The starting design was a 73-residue minibinder that laid two helices against its target, a protein from Candidatus Doudnabacteria containing the central Cas2-like domain of PaaX-like transcriptional repressors. The target sequence may represent just one domain of that protein.

Target sequence: MPKAAKWDGRWWAVLADIPVKDRVWADQFRVKVKTLGFYPLQRTVWFYPFDPRDEIDFVAEFYHVYRFVTVIRVDKLNENDRQTLQKYFRDQKII

Starting design: MIEKYLEKLLKILSKYLDKFLEIFRKMREGGSSEESAREAKNEAREQIEKIEMLMKLVDIPIEEVEEEKKKKQ

Co-folded model of the target and the binder:
Amino acid sequence: MPKAAKWDGRWWAVLADIPVKDRVWADQFRVKVKTLGFYPLQRTVWFYPFDPRDEIDFVAEFYHVYRFVTVIRVDKLNENDRQTLQKYFRDQKII
Amino acid sequence: MIEKYLEKLLKILSKYLDKFLEIFRKMREGGSSEESAREAKNEAREQIEKIEMLMKLVDIPIEEVEEEKKKKQ
């Protein structure tokens, strides 16, 4: 039984540096991003193995933080981060 | 209003369905190629995860409506 789901080896990162004055919105945004299954590699940086732009745009707009949120594609990570992310998402059976 | 957000979610769903139909078309056209079949299966797995994420997005406006009803008591 072939269980080797071939993800393309690239990551998507959500970066959100939200001002302290918007703390309530920022907390709600972070909770929902975590609920969606993103991995919090840093306090303001979350990773996902598939393109989340439409979904993150929706969440960021709903909580009024759209202008502070950026989504980028990441081709390569250092070995430690790559292994951490791969383990997490393989344990979740997403990749 | 909740209608605005539901329309946005429907647009996202429509994109997922379009991508799924494209995957199905690729499977029909490349049915004899092992590489083509493997690629289509990987794309389908990606869309399944995206659909599961969309279901969680639907909860967001629903929770907001319920919260507003409680505040109007």
């Amino acid at each position: 039984m072939p269980k080797a789901a071939k993800w393309d080896g690239r990551w998507w990162a959500v970066l959100a540096d939200i001002p302290v004055k918007d703390r309530v919105w920022a907390d709600q945004f972070r909770v929902k991003v975590k609920t969606l299954g993103f991995y919090p590699l840093q306090r303001t940086v979350w990773f996902y193995p598939f393109d989340p732009r439409d979904e993150i745009d929706f969440v960021a707009e709903f909580y009024h933080v759209y202008r502070f949120v950026t989504v980028i594609r990441v081709d390569k990570l250092n070995e430690n981060d790559r292994q951490t992310l791969q383990k997490y998402f393989r344990d979740q059976k997403i990749i | 209003m909740i209608e605005k957000y539901l329309e946005k979610l429907l647009k996202i769903l429509s994109k997922y369905l379009d991508k799924f139909l494209e995957i199905f078309r690729k499977m029909r056209e490349g049915g004899s190629s092992e590489e083509s079949a493997r690629e289509a299966k990987n794309e389908a797995r990606e869309q399944i995860e995206k659909i599961e994420m969309l279901m969680k997005l639907v909860d967001i406006p629903i929770e907001e409506v319920e919260e507003e009803k409680k505040k109007k008591q």

All structures were computed, and every change in binding reflects a model's assessment of the predicted interface, not a measurement.

On binder helix 1, Tyr5, Lys8 and Leu9 gathered around target Phe58, while Ile12, Lys15 and Tyr16 faced the acidic target pair Asp54 and Glu55. Binder helix 2 ran from target Ala5 and Lys6, past Phe50 and Ile94, to a largely hydrophobic surface formed by target Leu36, Phe58 and Phe62. Each mutant was compared with the parent sequence, meaning the best design up to that point. Below, target residues are identified as such, and all others belong to the binder.

The mutant Y16F/R45Q removed the Tyr16 hydroxyl from a side chain that hydrogen-bonded to target Glu55, and replaced an arginine resting on target Ala5. With these mutations, binding would probably be little changed, and the parent sequence was retained. The binder adopted a different pose, with Phe16 against target Asp54 and Gln45 making no lasting contact. The rearrangement may have offset the lost hydrogen bond.

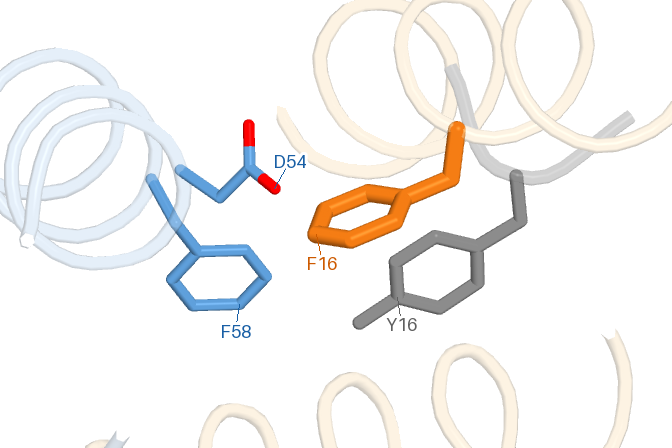
Y16F near target Asp54 and Phe58, with the old binder laid onto the new pose, the old side chain in gray, the new one in orange and target residues in blue. In every panel, a dashed line is a polar contact in that particular model; the discussion ignores those that don't recur across predictions.

K8R/E63R altered Lys8, which lay on target Phe58 and formed a salt bridge with target Glu61, and Glu63, which paired with target Lys32. Introducing them gave looser predicted binding, and they were dropped. The mutant could not be placed reliably. K8R preserved its charge whereas E63R put a positive group where it could repel target Lys32, making E63R the likelier cause, although neither was tested alone.

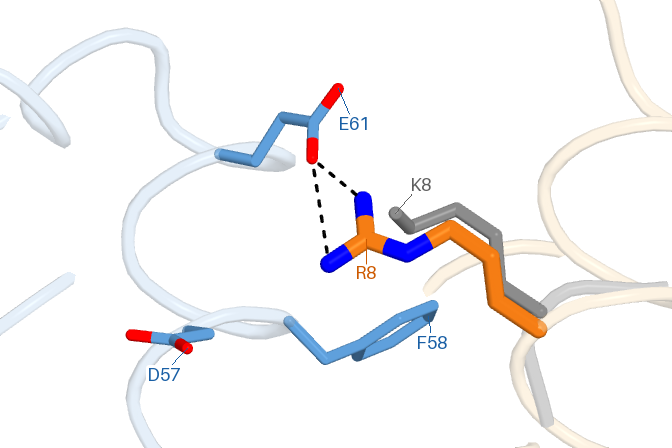
K8R with target Asp57, Phe58 and Glu61.

L9I exchanged the leucine touching target Phe58 for its isomer. The predicted effect on binding was unfavorable, and Leu9 was kept. No dependable pose emerged. Isoleucine is equally hydrophobic but branches next to the backbone, so the result suggested that shape mattered at this contact.

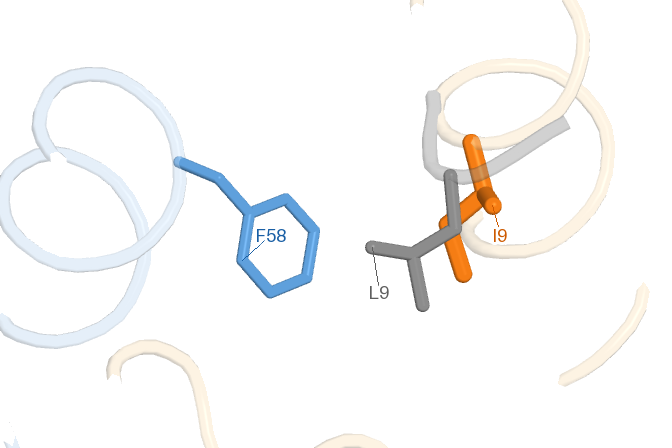
L9I near target Phe58, with the mutant laid onto the earlier design's pose.

E49R reversed the charge of a helix 2 glutamate that leaned on target Ile94. Binding was expected to stay level with the parent sequence, which remained in place. In a shifted pose, Arg49 reached target Ala5 and Phe50. Ile12 gained target Phe58 and Tyr16 hydrogen-bonded to target Asp54, but the Lys8 salt bridge and the packing of Asn42 and Glu46 were lost. Gains and losses apparently balanced, and a negative charge did not seem essential at position 49.

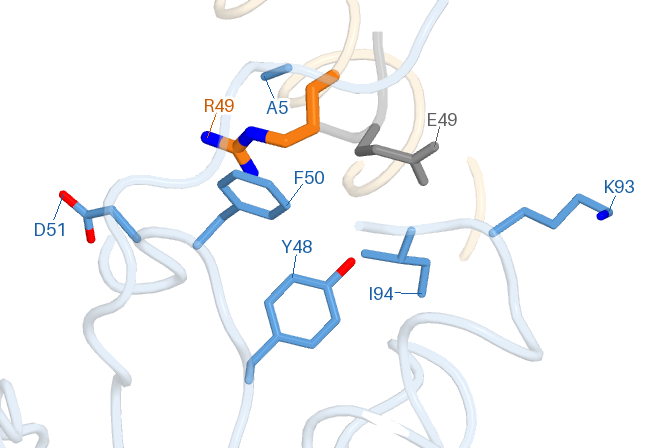
E49R with target Ala5, Tyr48, Phe50, Asp51, Lys93 and Ile94.

E49W/L57F placed aromatic rings at the same Ile94-facing position and at Leu57, which sat among target Leu36, Glu55 and Phe58. The pair rendered the binder far less potent in the prediction and was discarded. No convincing complex was obtained. A phenylalanine may have crowded the center of the interface, but the tryptophan could equally have been responsible.

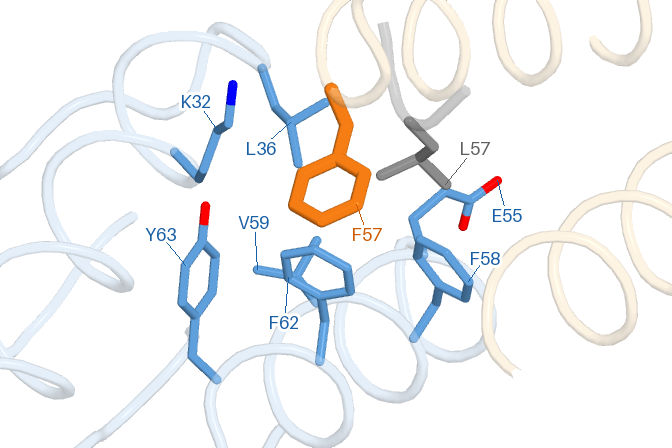
L57F with target Lys32, Leu36, Glu55, Phe58, Val59, Phe62 and Tyr63.

L9A/Y16L/R38Q/R45L changed Leu9 on target Phe58, Tyr16 on target Glu55, Arg38 at the fringe of target Lys6, and Arg45 on target Ala5. Were this set adopted, binding would probably be compromised, so it was not carried forward. The binder's position became uncertain. Alanine would be too short to fill the space of Leu9, and leucine could not donate a hydrogen bond at position 16, but the individual contributions were unresolved.

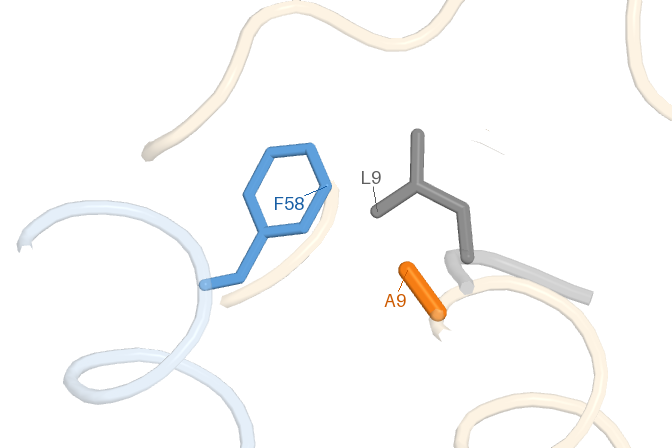
L9A near target Phe58, with the mutant laid onto the earlier design's pose.

P61I replaced a helix 2 proline that only grazed target Phe58 and Phe62. On introducing it, we saw tighter predicted binding, and this mutant became the parent sequence. Ile61 settled against target Phe58, although Met53 lost touch with target Phe38. The gain plausibly came from covering more of the aromatic ring. Replacing proline also restored a backbone amide hydrogen, which may have steadied the helix.

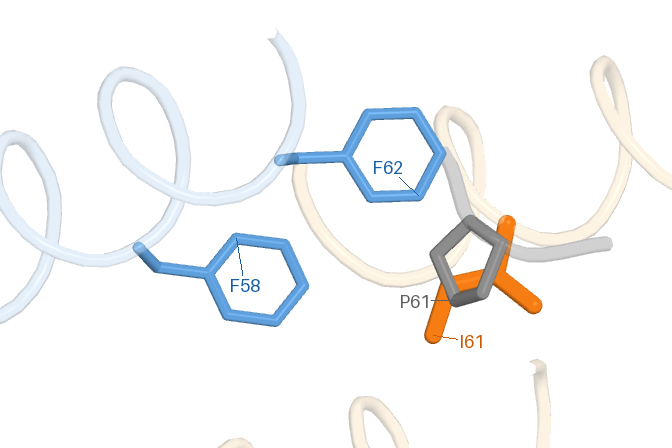
P61I with target Phe58 and Phe62.

Y5F/N42D/R45A/K56I involved Tyr5 on target Phe58 and Phe62, Asn42 and Arg45, both now against target Lys6, and Lys56 on target Leu36. The computed effect was favorable for binding, and all four mutations entered the parent sequence. Phe5 kept its aromatic partners and added target Glu61, Asp42 touched target Ala5 and Lys6, Ala45 largely withdrew, and Ile56 covered target Thr35 and Leu36. Elsewhere, Met1, Ile12 and Met53 picked up target Phe62, Phe58 and Phe38, respectively, while Leu57 left target Leu36. Better hydrophobic matching and less positive charge beside target Lys6 were both reasonable explanations, and no single mutation could be credited.

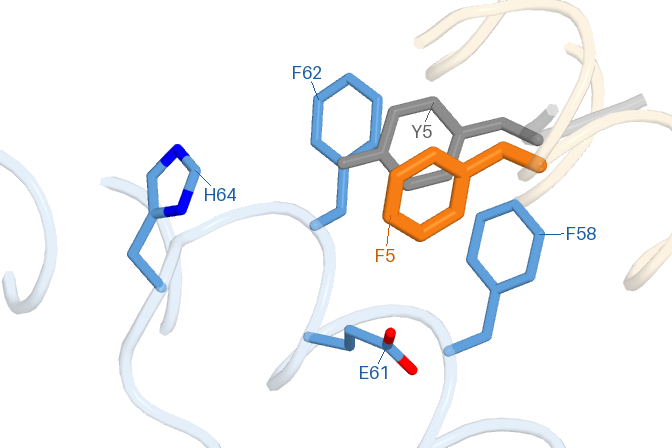
Y5F with target Phe58, Glu61, Phe62 and His64.

R38D reversed the charge of Arg38, which by then only brushed target Lys3. Binding was expected to match that of the parent sequence, and the mutation was not kept. Asp38 was just as marginally involved. A complementary charge seemed to offer little so far out on the rim.

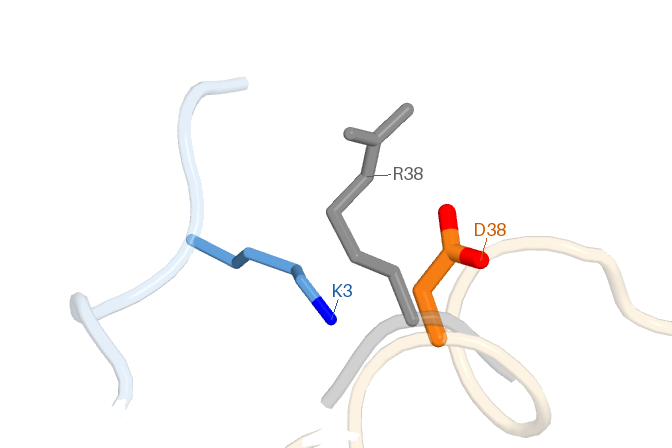
R38D with target Lys3.

F5V/A45D shortened Phe5, which spanned target Phe58, Glu61 and Phe62, and added a charge at Ala45, on the edge of target Lys6. These mutations made the binder a less potent predicted partner and were set aside. Val5 still met the phenylalanines but no longer reached target Glu61, while Asp45 moved against target Lys6. Reduced coverage by valine may have outweighed that new contact, though aspartate's poor fit to helices could also have contributed.

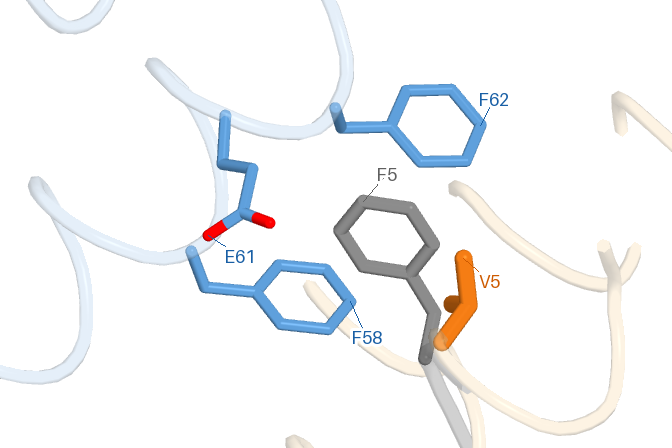
F5V with target Phe58, Glu61 and Phe62.

E64M substituted a hydrophobic chain for the glutamate lying against target Phe62. If it were made, binding would probably be impaired, and Glu64 therefore stayed. Met64 retained the contact, Lys4 gained target Glu61 and Ile60 gained target Phe58, but Leu9 left target Phe58 and Asp42 left target Ala5. The local contacts did not explain the decline, though the disengagement of Leu9 may have played a part.

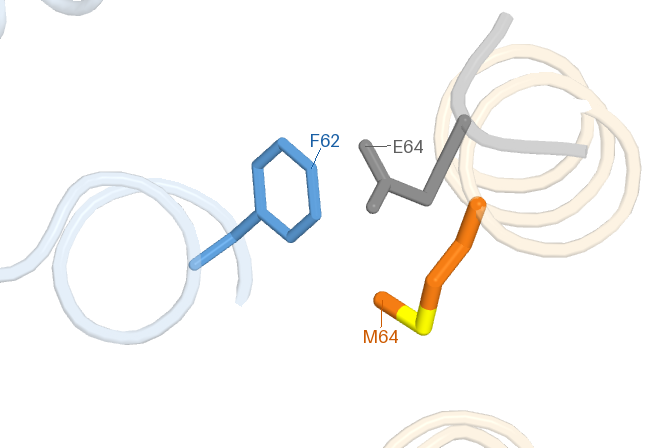
E64M with target Phe62.

E64K gave the same neighbor of target Phe62 a positive charge. Here we saw steady predicted binding, and the parent sequence was unchanged. Lys64 also lay on the ring, and only the contact of Met1 with target Phe62 disappeared. Taken with E64M, this suggested a partly exposed position suited to a long chain with a charged tip of either sign.

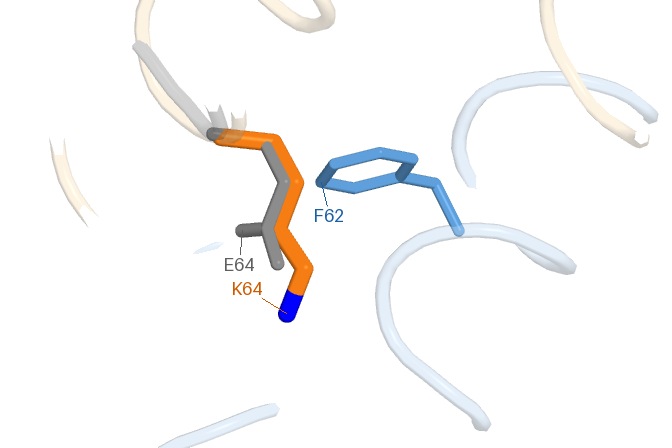
E64K with target Phe62.

K15Y replaced the helix 1 lysine that formed a salt bridge with target Asp54. Its modelled effect on binding was unfavorable, and it was rejected. Tyr15 found no stable partner, Ile12 lost target Phe58, and Asp42 lost target Ala5. A neutral ring apparently could not stand in for the charge pair.

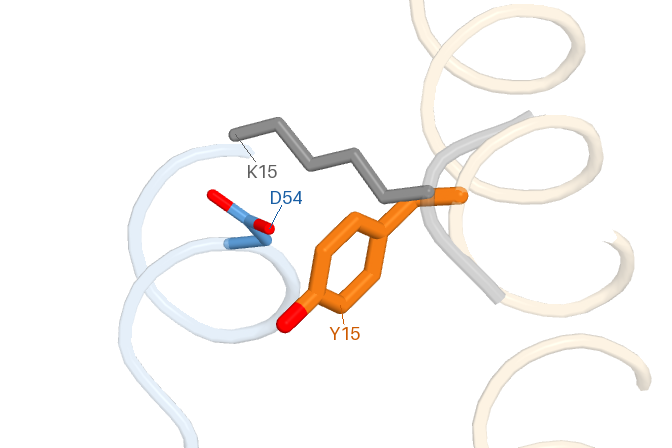
K15Y with target Asp54.

L9Y/E49Y/K50Q/M53Y altered Leu9 on target Phe58, Glu49 on target Ile94, and two central residues. Of these, Lys50 bonded to the backbone of target Asp51 and paired with target Glu55, while Met53 nestled among target Leu36, Phe38, Tyr48 and Glu55. Binding was expected to fall far below that of the parent sequence, and none of the mutations was retained. No trustworthy pose was found. Three bulky tyrosines and the removal of a salt-bridging charge offered several possible causes that could not be separated.

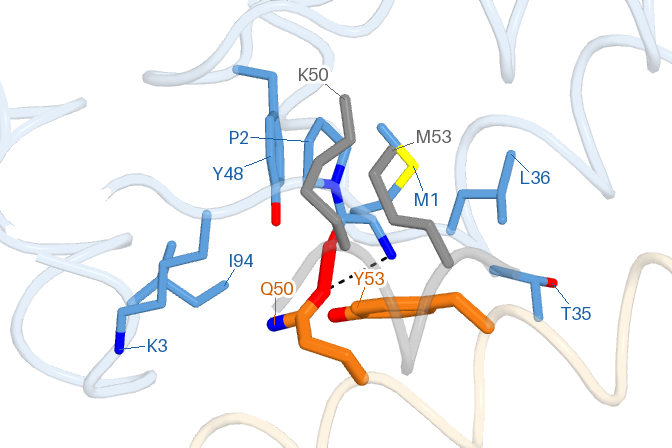
M53Y and K50Q with target Met1, Pro2, Lys3, Thr35, Leu36, Tyr48 and Ile94.

Y16R/E52K changed Tyr16, the hydrogen-bond partner of target Glu55, and Glu52, which had no persistent target contact. The pair rendered the binder more potent in the prediction and was taken into the parent sequence. Arg16 formed salt bridges with target Asp54 and Glu55, while Lys52 remained unengaged. Ile12, Asp42 and Met53 gave up target Phe58, Ala5 and Phe38, respectively. The broad, positively charged guanidinium group spanning the acids was the most direct explanation, although a longer-range effect of E52K could not be excluded.

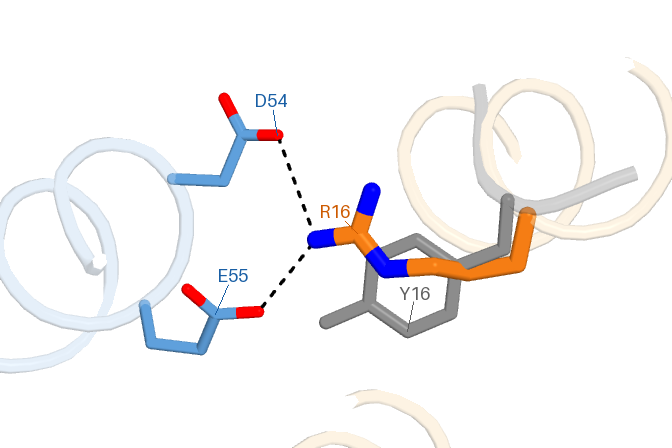
Y16R with target Asp54 and Glu55.

E49I put a branched hydrophobic residue in place of the glutamate beside target Ile94. With this mutation alone, binding would probably be severely compromised, so Glu49 was kept. The complex could no longer be modelled with confidence. Arginine had been tolerated here, whereas the mutants containing tryptophan or tyrosine had also fared very poorly. The position thus appeared to need a flexible, charged side chain despite its hydrophobic neighbor.

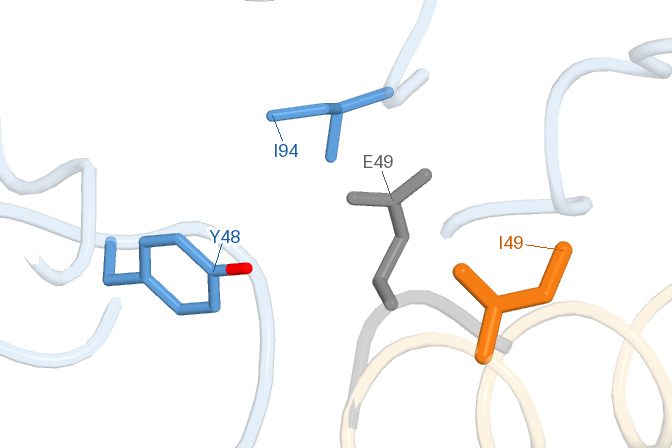
E49I near target Tyr48 and Ile94, with the mutant laid onto the earlier design's pose.

K41L replaced a helix 2 lysine that had no regular contact with the target. Predicted binding held steady on its introduction, and the parent sequence stood. Leu41 likewise stayed out of the interface, which presumably left its hydrophobic surface nothing to cover.

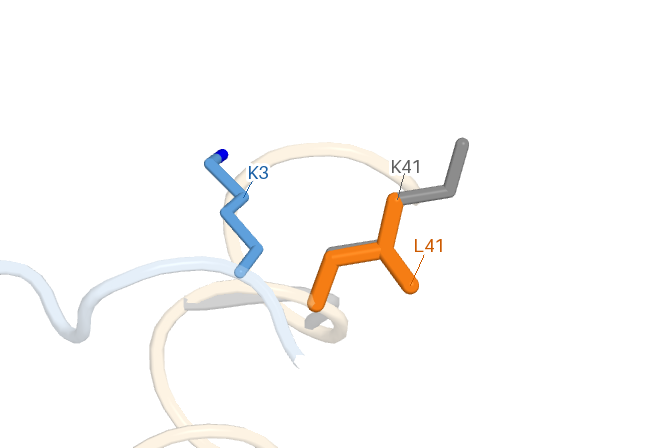
K41L with target Lys3.

R16K/E46L changed the arginine bridging target Asp54 and Glu55 and the glutamate resting on target Phe50. The computed effect on binding was unfavorable, and neither mutation was adopted. Lys16 made only glancing contact with target Glu55, Leu46 stayed on target Phe50, and Asp42 moved from target Lys6 to target Ala5. The lost salt bridges suggested that lysine lacked the reach and breadth of arginine, although E46L may have shared responsibility.

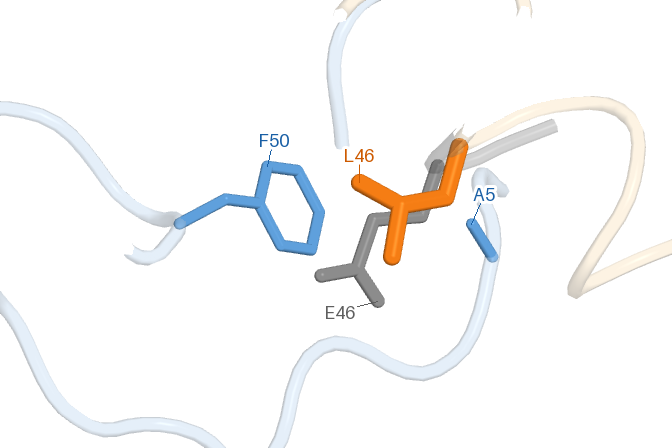
E46L with target Ala5 and Phe50.

The best design overall was Y5F/Y16R/N42D/R45A/E52K/K56I/P61I. Its interface was modelled with confidence, and its predicted binding was far better than that of the starting design.

Final design: MIEKFLEKLLKILSKRLDKFLEIFRKMREGGSSEESAREAKDEAAEQIEKIKMLMILVDIIIEEVEEEKKKKQ

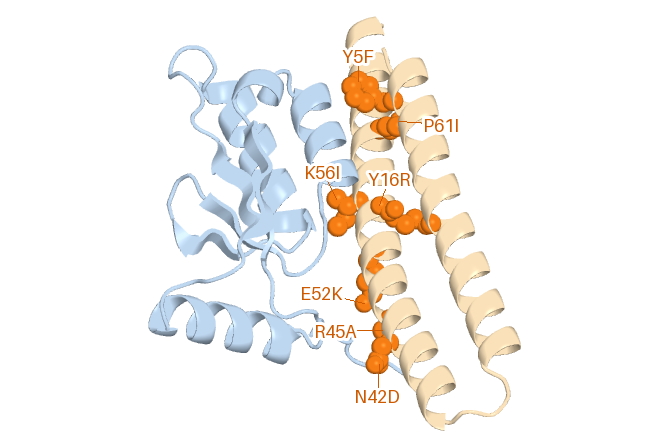
The whole final complex, with the target in pale blue, the binder in pale orange and side chains that differ from the start as orange spheres.

The predictions favored a binder that covered target Phe58 and Phe62 with well-fitted hydrophobic side chains: an aromatic ring at position 5, leucine at 9 and 57, and isoleucine at 60 and 61. Met53 and Ile56 extended this surface over target Leu36. The acidic target patch of Asp54 and Glu55 was best met by positive charges from Lys15, Arg16 and Lys50, with arginine apparently preferable to lysine at 16. At the margins, Lys8 paired with target Glu61 and Glu63 with target Lys32, while positions 49 and 64 suited long, charged residues of either sign.

The predictions disfavored isoleucine at 49, methionine at 64, tyrosine at 15 and even the modest change to isoleucine at 9. Evidence from combined mutations also argued, less firmly, against shrinking position 5, placing aromatic rings at 49, 53 or 57, and putting a positive charge at 63. The mutations tried singly at the peripheral positions 38 and 41 offered no predicted gain.